# Side-chain substitutions in a minibinder against PilT

The target is the bacterial twitching motility protein PilT.

Target sequence: MKRGDHRGLTLDAGALIAIDRNDRNDRNIMALLKDFVERGVVPTIPAPVVAQAWRSSRQSNLARFIKLCRVEPTDLELARLAGELCRSADVADAIDAIVVASAARRGDLVATSDARHFRRMAAHVEGVVILNI

Starting minibinder: NEKEELEDEFDELSDIINFLAFLVKIYLADNKANSGDADEEEKWKRLEELMDRFEEIRSSGARDEEAIAEVKEIIEQIKEILN

Computed backbone of the complex, before any changes:
């Protein structure tokens, strides 16, 4: 479906860590997830983001959450876009660039606890919206 | 074909049910200190009943329009718990 009100959701490591902790201070991510999922939108997690948050199978909330989401592998096209974004935005963090490039391809919202950092990269691509959580 | 479309729709709705159930469990666990014990216990029991109904449909193998409609109803009732 192609309606404009079906913007997808891409998650960064901060979002995954918040889900894993299930802390009352993380209510913004829970409200956001509720809104998207109730509209039938399953979040996307770029695969490298899992590596930033996953440490062991004892992370039961995170383990269950990852299975519910769409985990996007990083193909060569995406990796090149992320590298170009690193150059354009003058940033070294390739994984955060992958998050932004991935979301931009879909027109997704990126939910992050570090919106200033992500907006710096988002200024160099179109189609992505950064939301501070 | 039409049968494949209904099976695909059922799978999509199943994904949403499982995601909503996860959110309800997280929400109830997070709020246990802020809500009355009876109110949270009622919501946990309601979720369990809805998931049992869904599992009965899923395991029956029914994938027709009636099964889809019943799963959609279950989704709406789970959403009410998240209210």

All structures and binding outcomes described here are computational estimates, and none has been measured.

## The first helix and its adjoining loop

The first round changes the binder's phenylalanine 19 to tyrosine and leucine 23 to isoleucine. Placed in the parent, the best design so far, the pair is predicted to shift binding unfavorably. The parent's Phe19 lies against the target's Val37, Pro43, Phe65, Leu68 and Cys69, while its Leu23 meets Met30, Leu33 and Lys34. The variant cannot be placed reliably, but an added hydroxyl or a branch near the backbone may fit this largely nonpolar surface poorly.

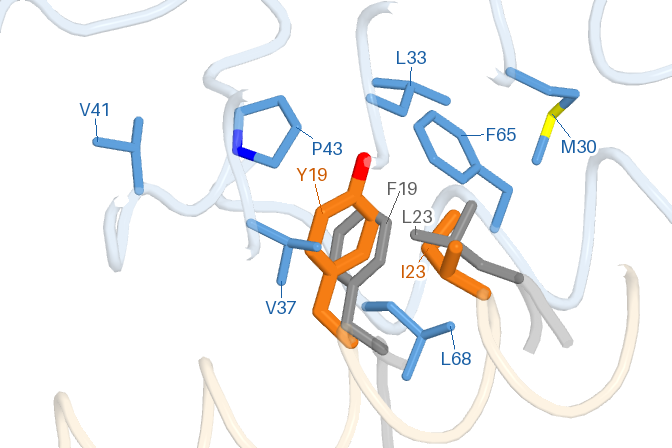
Phenylalanine 19 to tyrosine and leucine 23 to isoleucine near the target's Met30, Leu33, Val37 and Phe65, with old side chains gray, new ones orange and target residues blue. These views use one predicted model apiece and draw its polar contacts as dashes; some don't hold up in repeat predictions, and the text doesn't count them.

Changing isoleucine 16 to leucine and leucine 20 to phenylalanine is computed to reduce affinity. The original residues rest on the target's Gly40 and Val37, respectively, and the variant has no dependable binding position. Both replacements are hydrophobic, which suggests that shape matters at one or both sites.

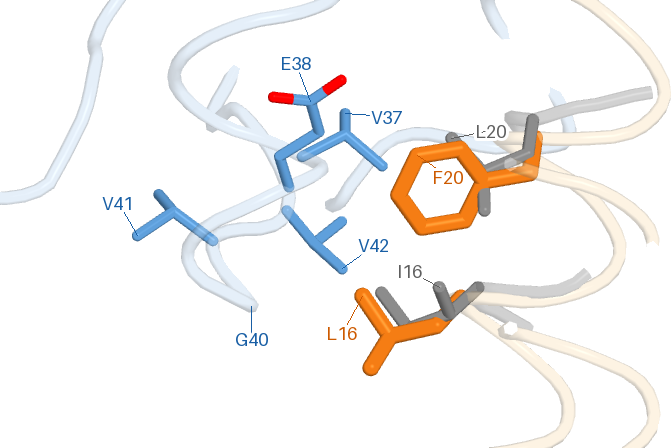
Isoleucine 16 to leucine and leucine 20 to phenylalanine beside the target's Val37 and Gly40.

With phenylalanine 19 changed to arginine and asparagine 34 to lysine, we would expect weaker binding than the parent's. The variant's placement is again uncertain. Burying a charge where Phe19 sat is probably costly, although the second substitution also puts a positive charge near the target's Arg24, which the binder's Asn34 only grazes.

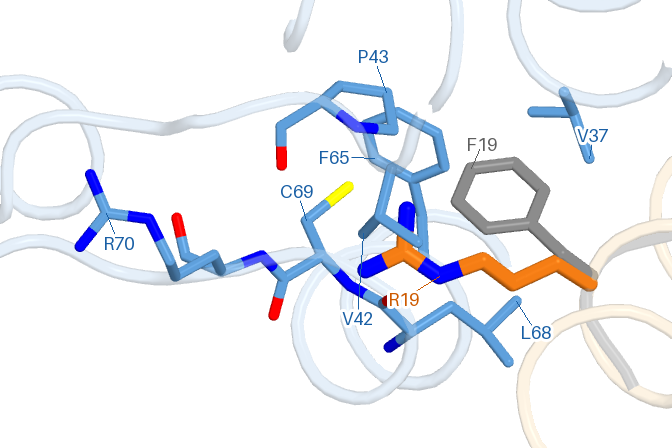
Phenylalanine 19 to arginine, overlaid on the parent's pose, near the target's Val37, Phe65 and Leu68.

Changing asparagine 18 to glycine and aspartate 30 to glutamine seems, in the prediction, to hurt binding. The parent's Asn18 just brushes the target's Leu68, and its Asp30 forms a salt bridge with Arg27. No reliable complex emerges, so the cause is open: glutamine lacks the charge for that bridge, and glycine can loosen a helix. The starting design remains the parent.

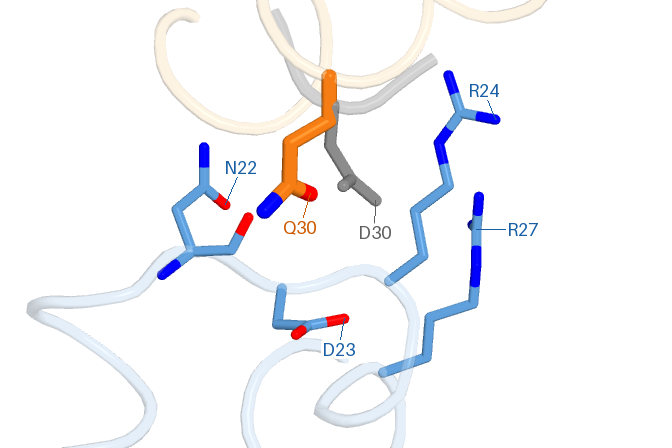
Aspartate 30 to glutamine, overlaid on the parent's pose, near the target's Arg24 and Arg27.

## The surface around Arg64 and Val42

Introducing lysine 25 to glutamate is predicted to shift binding very favorably. The lysine has no lasting contact with the target, whereas Glu25 forms a salt bridge with the target's Arg64. The binder's Asn34 also gains a hydrogen bond to Arg24. This lone substitution earns the credit, plausibly by replacing a like charge near an arginine with an opposite one, and it is carried forward.

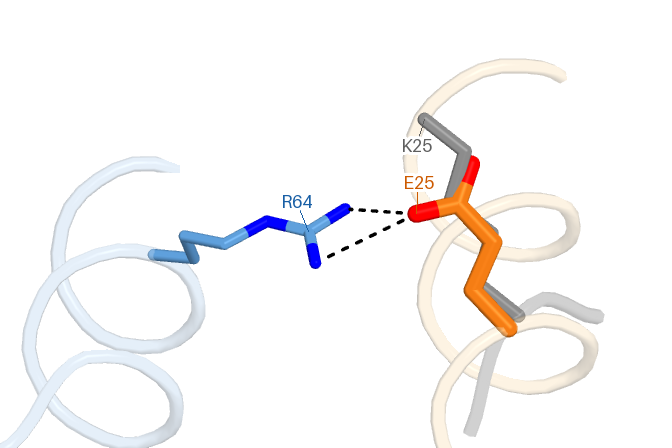
Lysine 25 to glutamate beside the target's Arg64.

The variant with aspartate 15 changed to arginine and phenylalanine 19 to leucine is modelled as affinity-enhancing. Unlike the aspartate, Arg15 engages the target, lying along Val42 and hydrogen bonding to the backbone of Leu68 and Cys69. Leu19 keeps Val37, Phe65 and Leu68, trading Pro43 and Cys69 for Val42. The binder's Lys79 exchanges its salt bridge with the target's Glu38 for a bond to that residue's backbone. A smaller residue at 19 may help the helix settle, but the two effects cannot be separated. Both substitutions are retained.

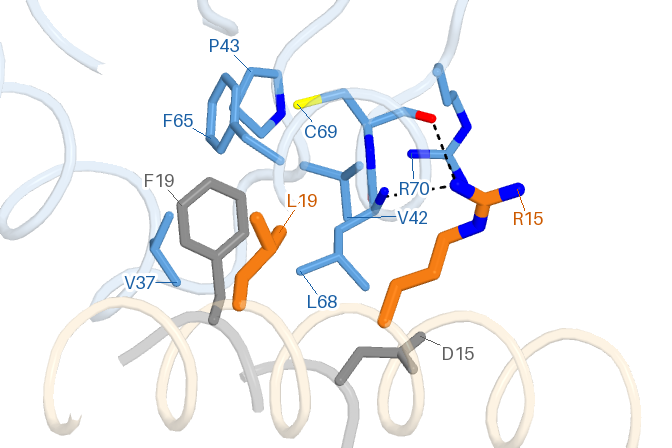
Aspartate 15 to arginine and phenylalanine 19 to leucine near the target's Val37, Val42, Phe65, Leu68 and Cys69.

For arginine 15 to tyrosine with lysine 79 to alanine, expected binding is much weaker than the parent's. Tyr15 keeps the hydrogen bond to the target's Leu68 but loses the one to Cys69. Ala79 still touches Glu38, yet its side chain cannot bond to that backbone. The binder's Ile16 and Leu19 also lose Val42, suggesting a wider loosening that either substitution could cause.

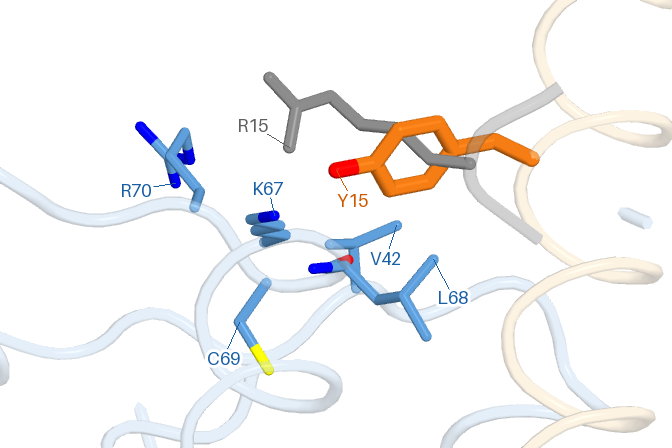
Arginine 15 to tyrosine near the target's Val42, Leu68 and Cys69.

## The target helix bearing Met30, Lys34 and Glu38

Changing phenylalanine 22 to lysine and leucine 23 to tyrosine appears, by computation, to damage binding severely. The parent's Phe22 contacts the target's Ile19, Asn61, Arg64 and Phe65, and its Leu23 contacts Leu33 and Lys34. The variant finds no trustworthy placement. A positive charge beside Arg64 and a bulky polar ring in place of leucine are both plausible liabilities.

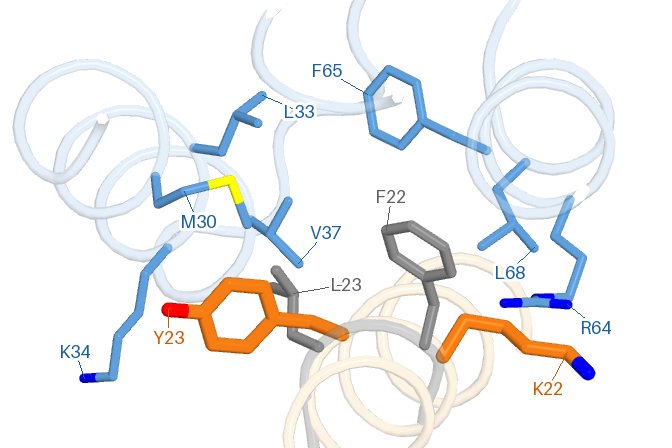
Phenylalanine 22 to lysine and leucine 23 to tyrosine near the target's Leu33, Lys34, Arg64 and Phe65.

In the parent, asparagine 18 to valine with lysine 79 to arginine gives a large unfavorable shift in predicted binding. Val18 still touches the target's Leu68. Arg79 stays against Glu38, but its hydrogen bond now involves Lys34, and the binder's Leu19 loses Val42. New contacts from the binder's Tyr27 and Asn31 to Arg27 apparently do not compensate. Both variants replacing Lys79 lose the Glu38 backbone bond, which hints at its value, though valine also suits helices poorly.

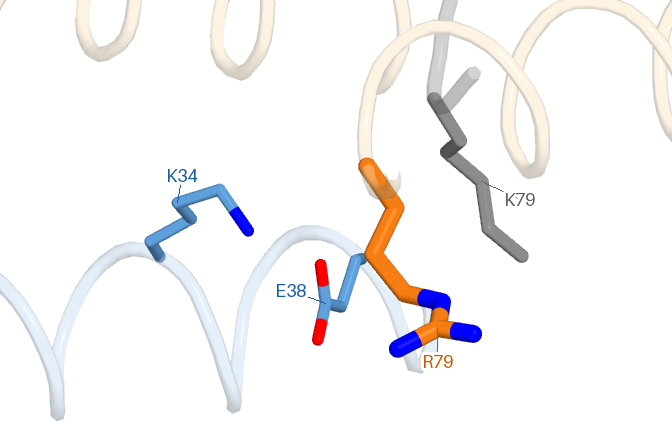
Lysine 79 to arginine beside the target's Lys34 and Glu38.

Changing isoleucine 26 and leucine 82 each to methionine is computed to be affinity-neutral. Met26 keeps the target's Met30 and adds Asn22 and Asn61, while Met82 rests on Lys34 as the leucine does. The added contacts bring no evident gain, and the parent stays.

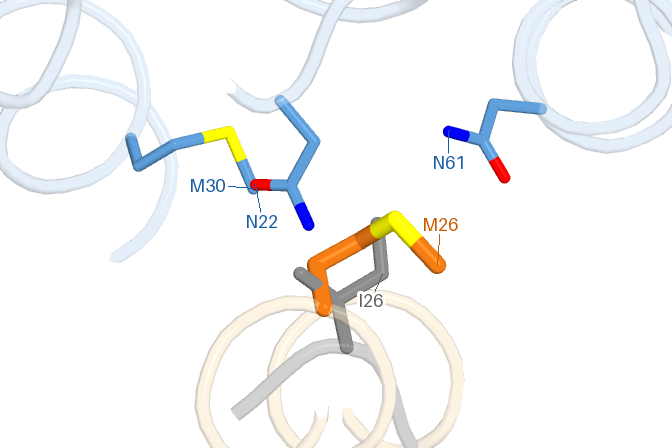
Isoleucine 26 to methionine near the target's Asn22, Met30 and Asn61.

## The margins of the interface

For glutamate 12 to histidine with isoleucine 26 to aspartate, we would expect stronger binding than the parent's. His12 gives up a salt bridge with the target's Arg70, instead touching Val42 and hydrogen bonding to the Gly40 backbone. Asp26 retains Met30 and adds a hydrogen bond to Asn22 and a salt bridge with Arg27, which the binder's Asp30 relinquishes. An acid seems suited to this arginine-rich margin, though histidine may supply the gain. Both pass into the new parent.

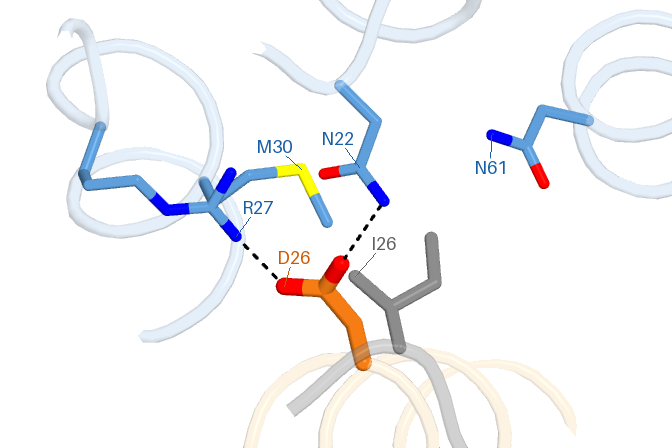
Isoleucine 26 to aspartate near the target's Asn22, Arg27 and Met30.

Changing asparagine 18 and serine 35 each to glycine looks binding-neutral in the model. Gly18 only skims the target's Arg64 and Leu68, the binder's Phe22 loses Leu68, and position 35 stays clear of the target. Glycine's tolerance here casts suspicion on the loss of Asp30 in the fourth round, although that parent differed.

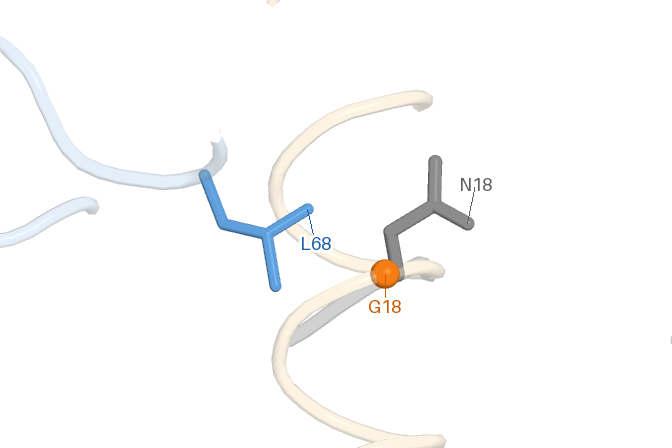
Asparagine 18 to glycine beside the target's Leu68.

Isoleucine 17 to valine with glutamate 40 to alanine leaves predicted binding about where it was. Neither binder position has a persistent target contact before or after, which probably explains the indifference.

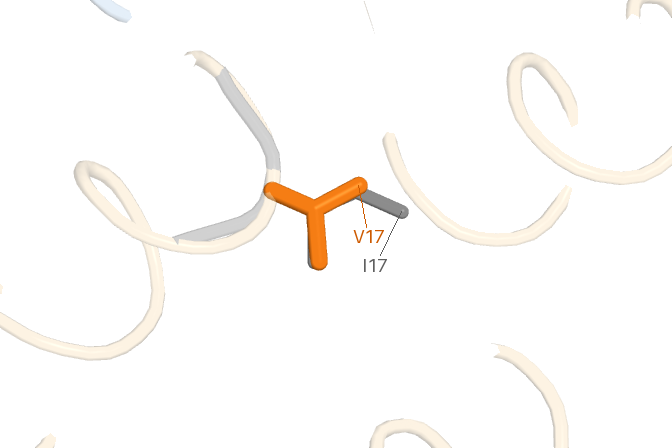
Isoleucine 17 to valine, with no target residue close enough to draw.

The variant with valine 24 changed to alanine and aspartate 30 to glutamate is modelled as affinity-neutral. Binder position 24 stays out of contact, while Glu30 preserves the salt bridge that Asp30 now makes with the target's Arg24. Either length of acid appears to serve.

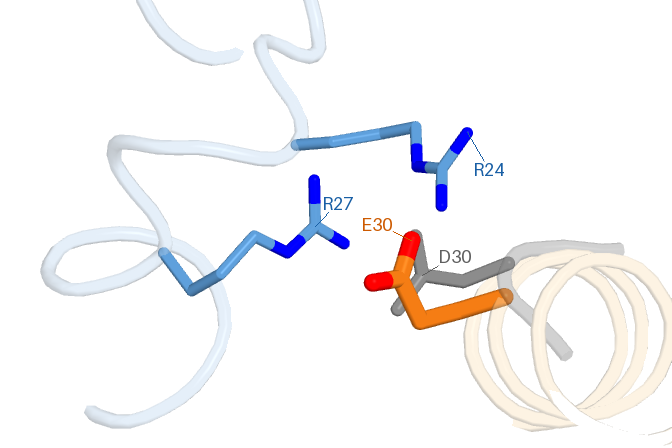
Aspartate 30 to glutamate near the target's Arg24 and Arg27.

For glutamate 56 to alanine, expected binding is on par with the parent's. This site on the binder's second helix makes no steady contact with either side chain. None of these neutral variants is carried forward.

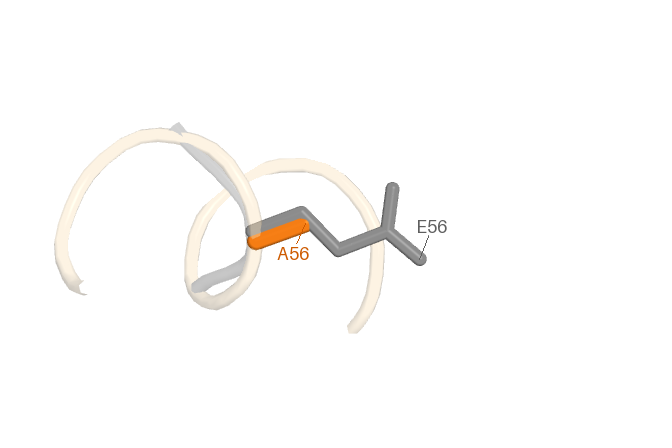
Glutamate 56 to alanine, with no target residue close enough to draw.

## The binding face of the first helix

Changing leucine 23 to glutamate and glutamate 25 to aspartate seems, in the prediction, to hurt binding greatly. Glu23 replaces nonpolar contact with the target's Leu33, Lys34 and Val37 with a salt bridge to Lys34, while Asp25 still pairs with Arg64. The binder shifts, and its His12 and Arg15 lose their bonds to the backbone of Gly40, Leu68 and Cys69. The new bridge probably cannot repay the lost hydrophobic contact, though the shorter acid at 25 may also pull the helix out of place.

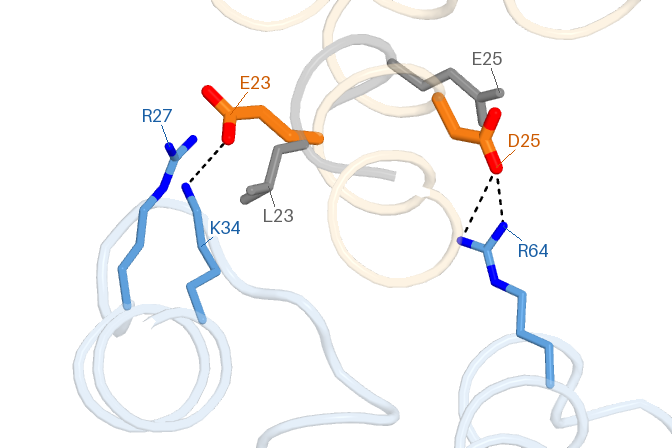
Leucine 23 to glutamate and glutamate 25 to aspartate near the target's Lys34 and Arg64, with the parent overlaid on the new pose.

Introducing leucine 19 to alanine and phenylalanine 22 to glutamine shifts predicted binding very unfavorably. Together the original residues cover the target's Met30, Val37, Val42, Arg64, Phe65 and Leu68. The variant cannot be positioned with confidence, presumably because shrinking one side chain and making the other polar removes much of the hydrophobic core.

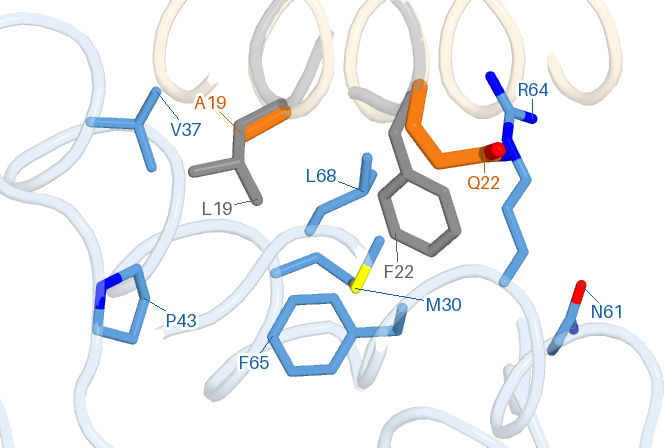
Leucine 19 to alanine and phenylalanine 22 to glutamine, overlaid on the parent's pose, near the target's Met30, Val37, Phe65 and Leu68.

Changing arginine 15 to phenylalanine and aspartate 26 to methionine is computed to be affinity-neutral. Phe15 gives up the backbone hydrogen bonds but lies against the target's Val42 and Leu68. Met26 loses the Arg27 salt bridge while contacting Asn22, Met30 and Asn61. Nonpolar contact may offset the polar losses, so neither original residue appears indispensable, and an aromatic ring at 15 is unlikely to explain the seventh round alone. The parent stays.

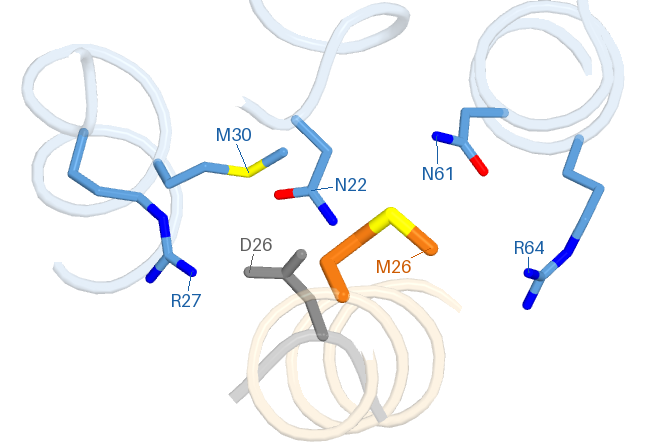
Aspartate 26 to methionine near the target's Asn22, Arg27, Met30 and Asn61.

## The interface as a whole

The best design comes from the eleventh round and carries His12, Arg15, Leu19, Glu25 and Asp26. Its interface is modelled with confidence, and its predicted binding is far stronger than the starting design's.

Final minibinder: NEKEELEDEFDHLSRIINLLAFLVEDYLADNKANSGDADEEEKWKRLEELMDRFEEIRSSGARDEEAIAEVKEIIEQIKEILN

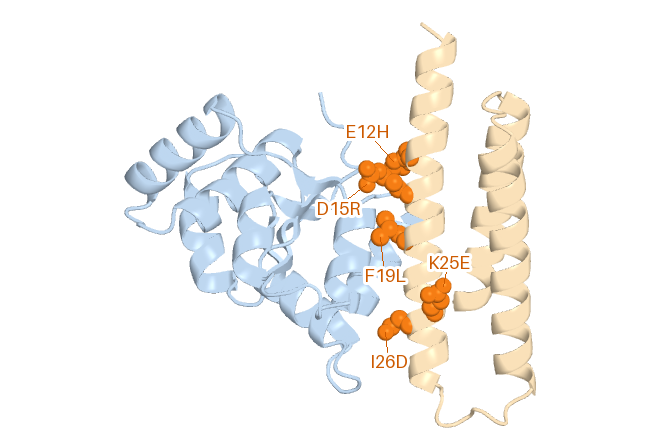
The final complex, with the target pale blue, the binder pale orange and side chains that differ from the start as orange spheres.

The predictions favor a hydrophobic stripe of binder Ile16, Leu19, Leu20, Phe22 and Leu23 across the target's Leu33, Val37, Val42, Phe65 and Leu68. Around it they favor acids facing arginines, most clearly Glu25 opposite the target's Arg64, with aspartate or glutamate at 30 near Arg24 and Arg27. Binder His12, Arg15 and Lys79 supply hydrogen bonds to the target's backbone, and Leu82 rests on its Lys34. Positions 15 and 26 can take either polar or nonpolar side chains in suitable combinations.

Although these changes appear only in pairs, the predictions argue against charged or polar residues in the stripe, against added bulk at 20 or truncation at 19, and against replacing Lys79 or neutralizing position 30.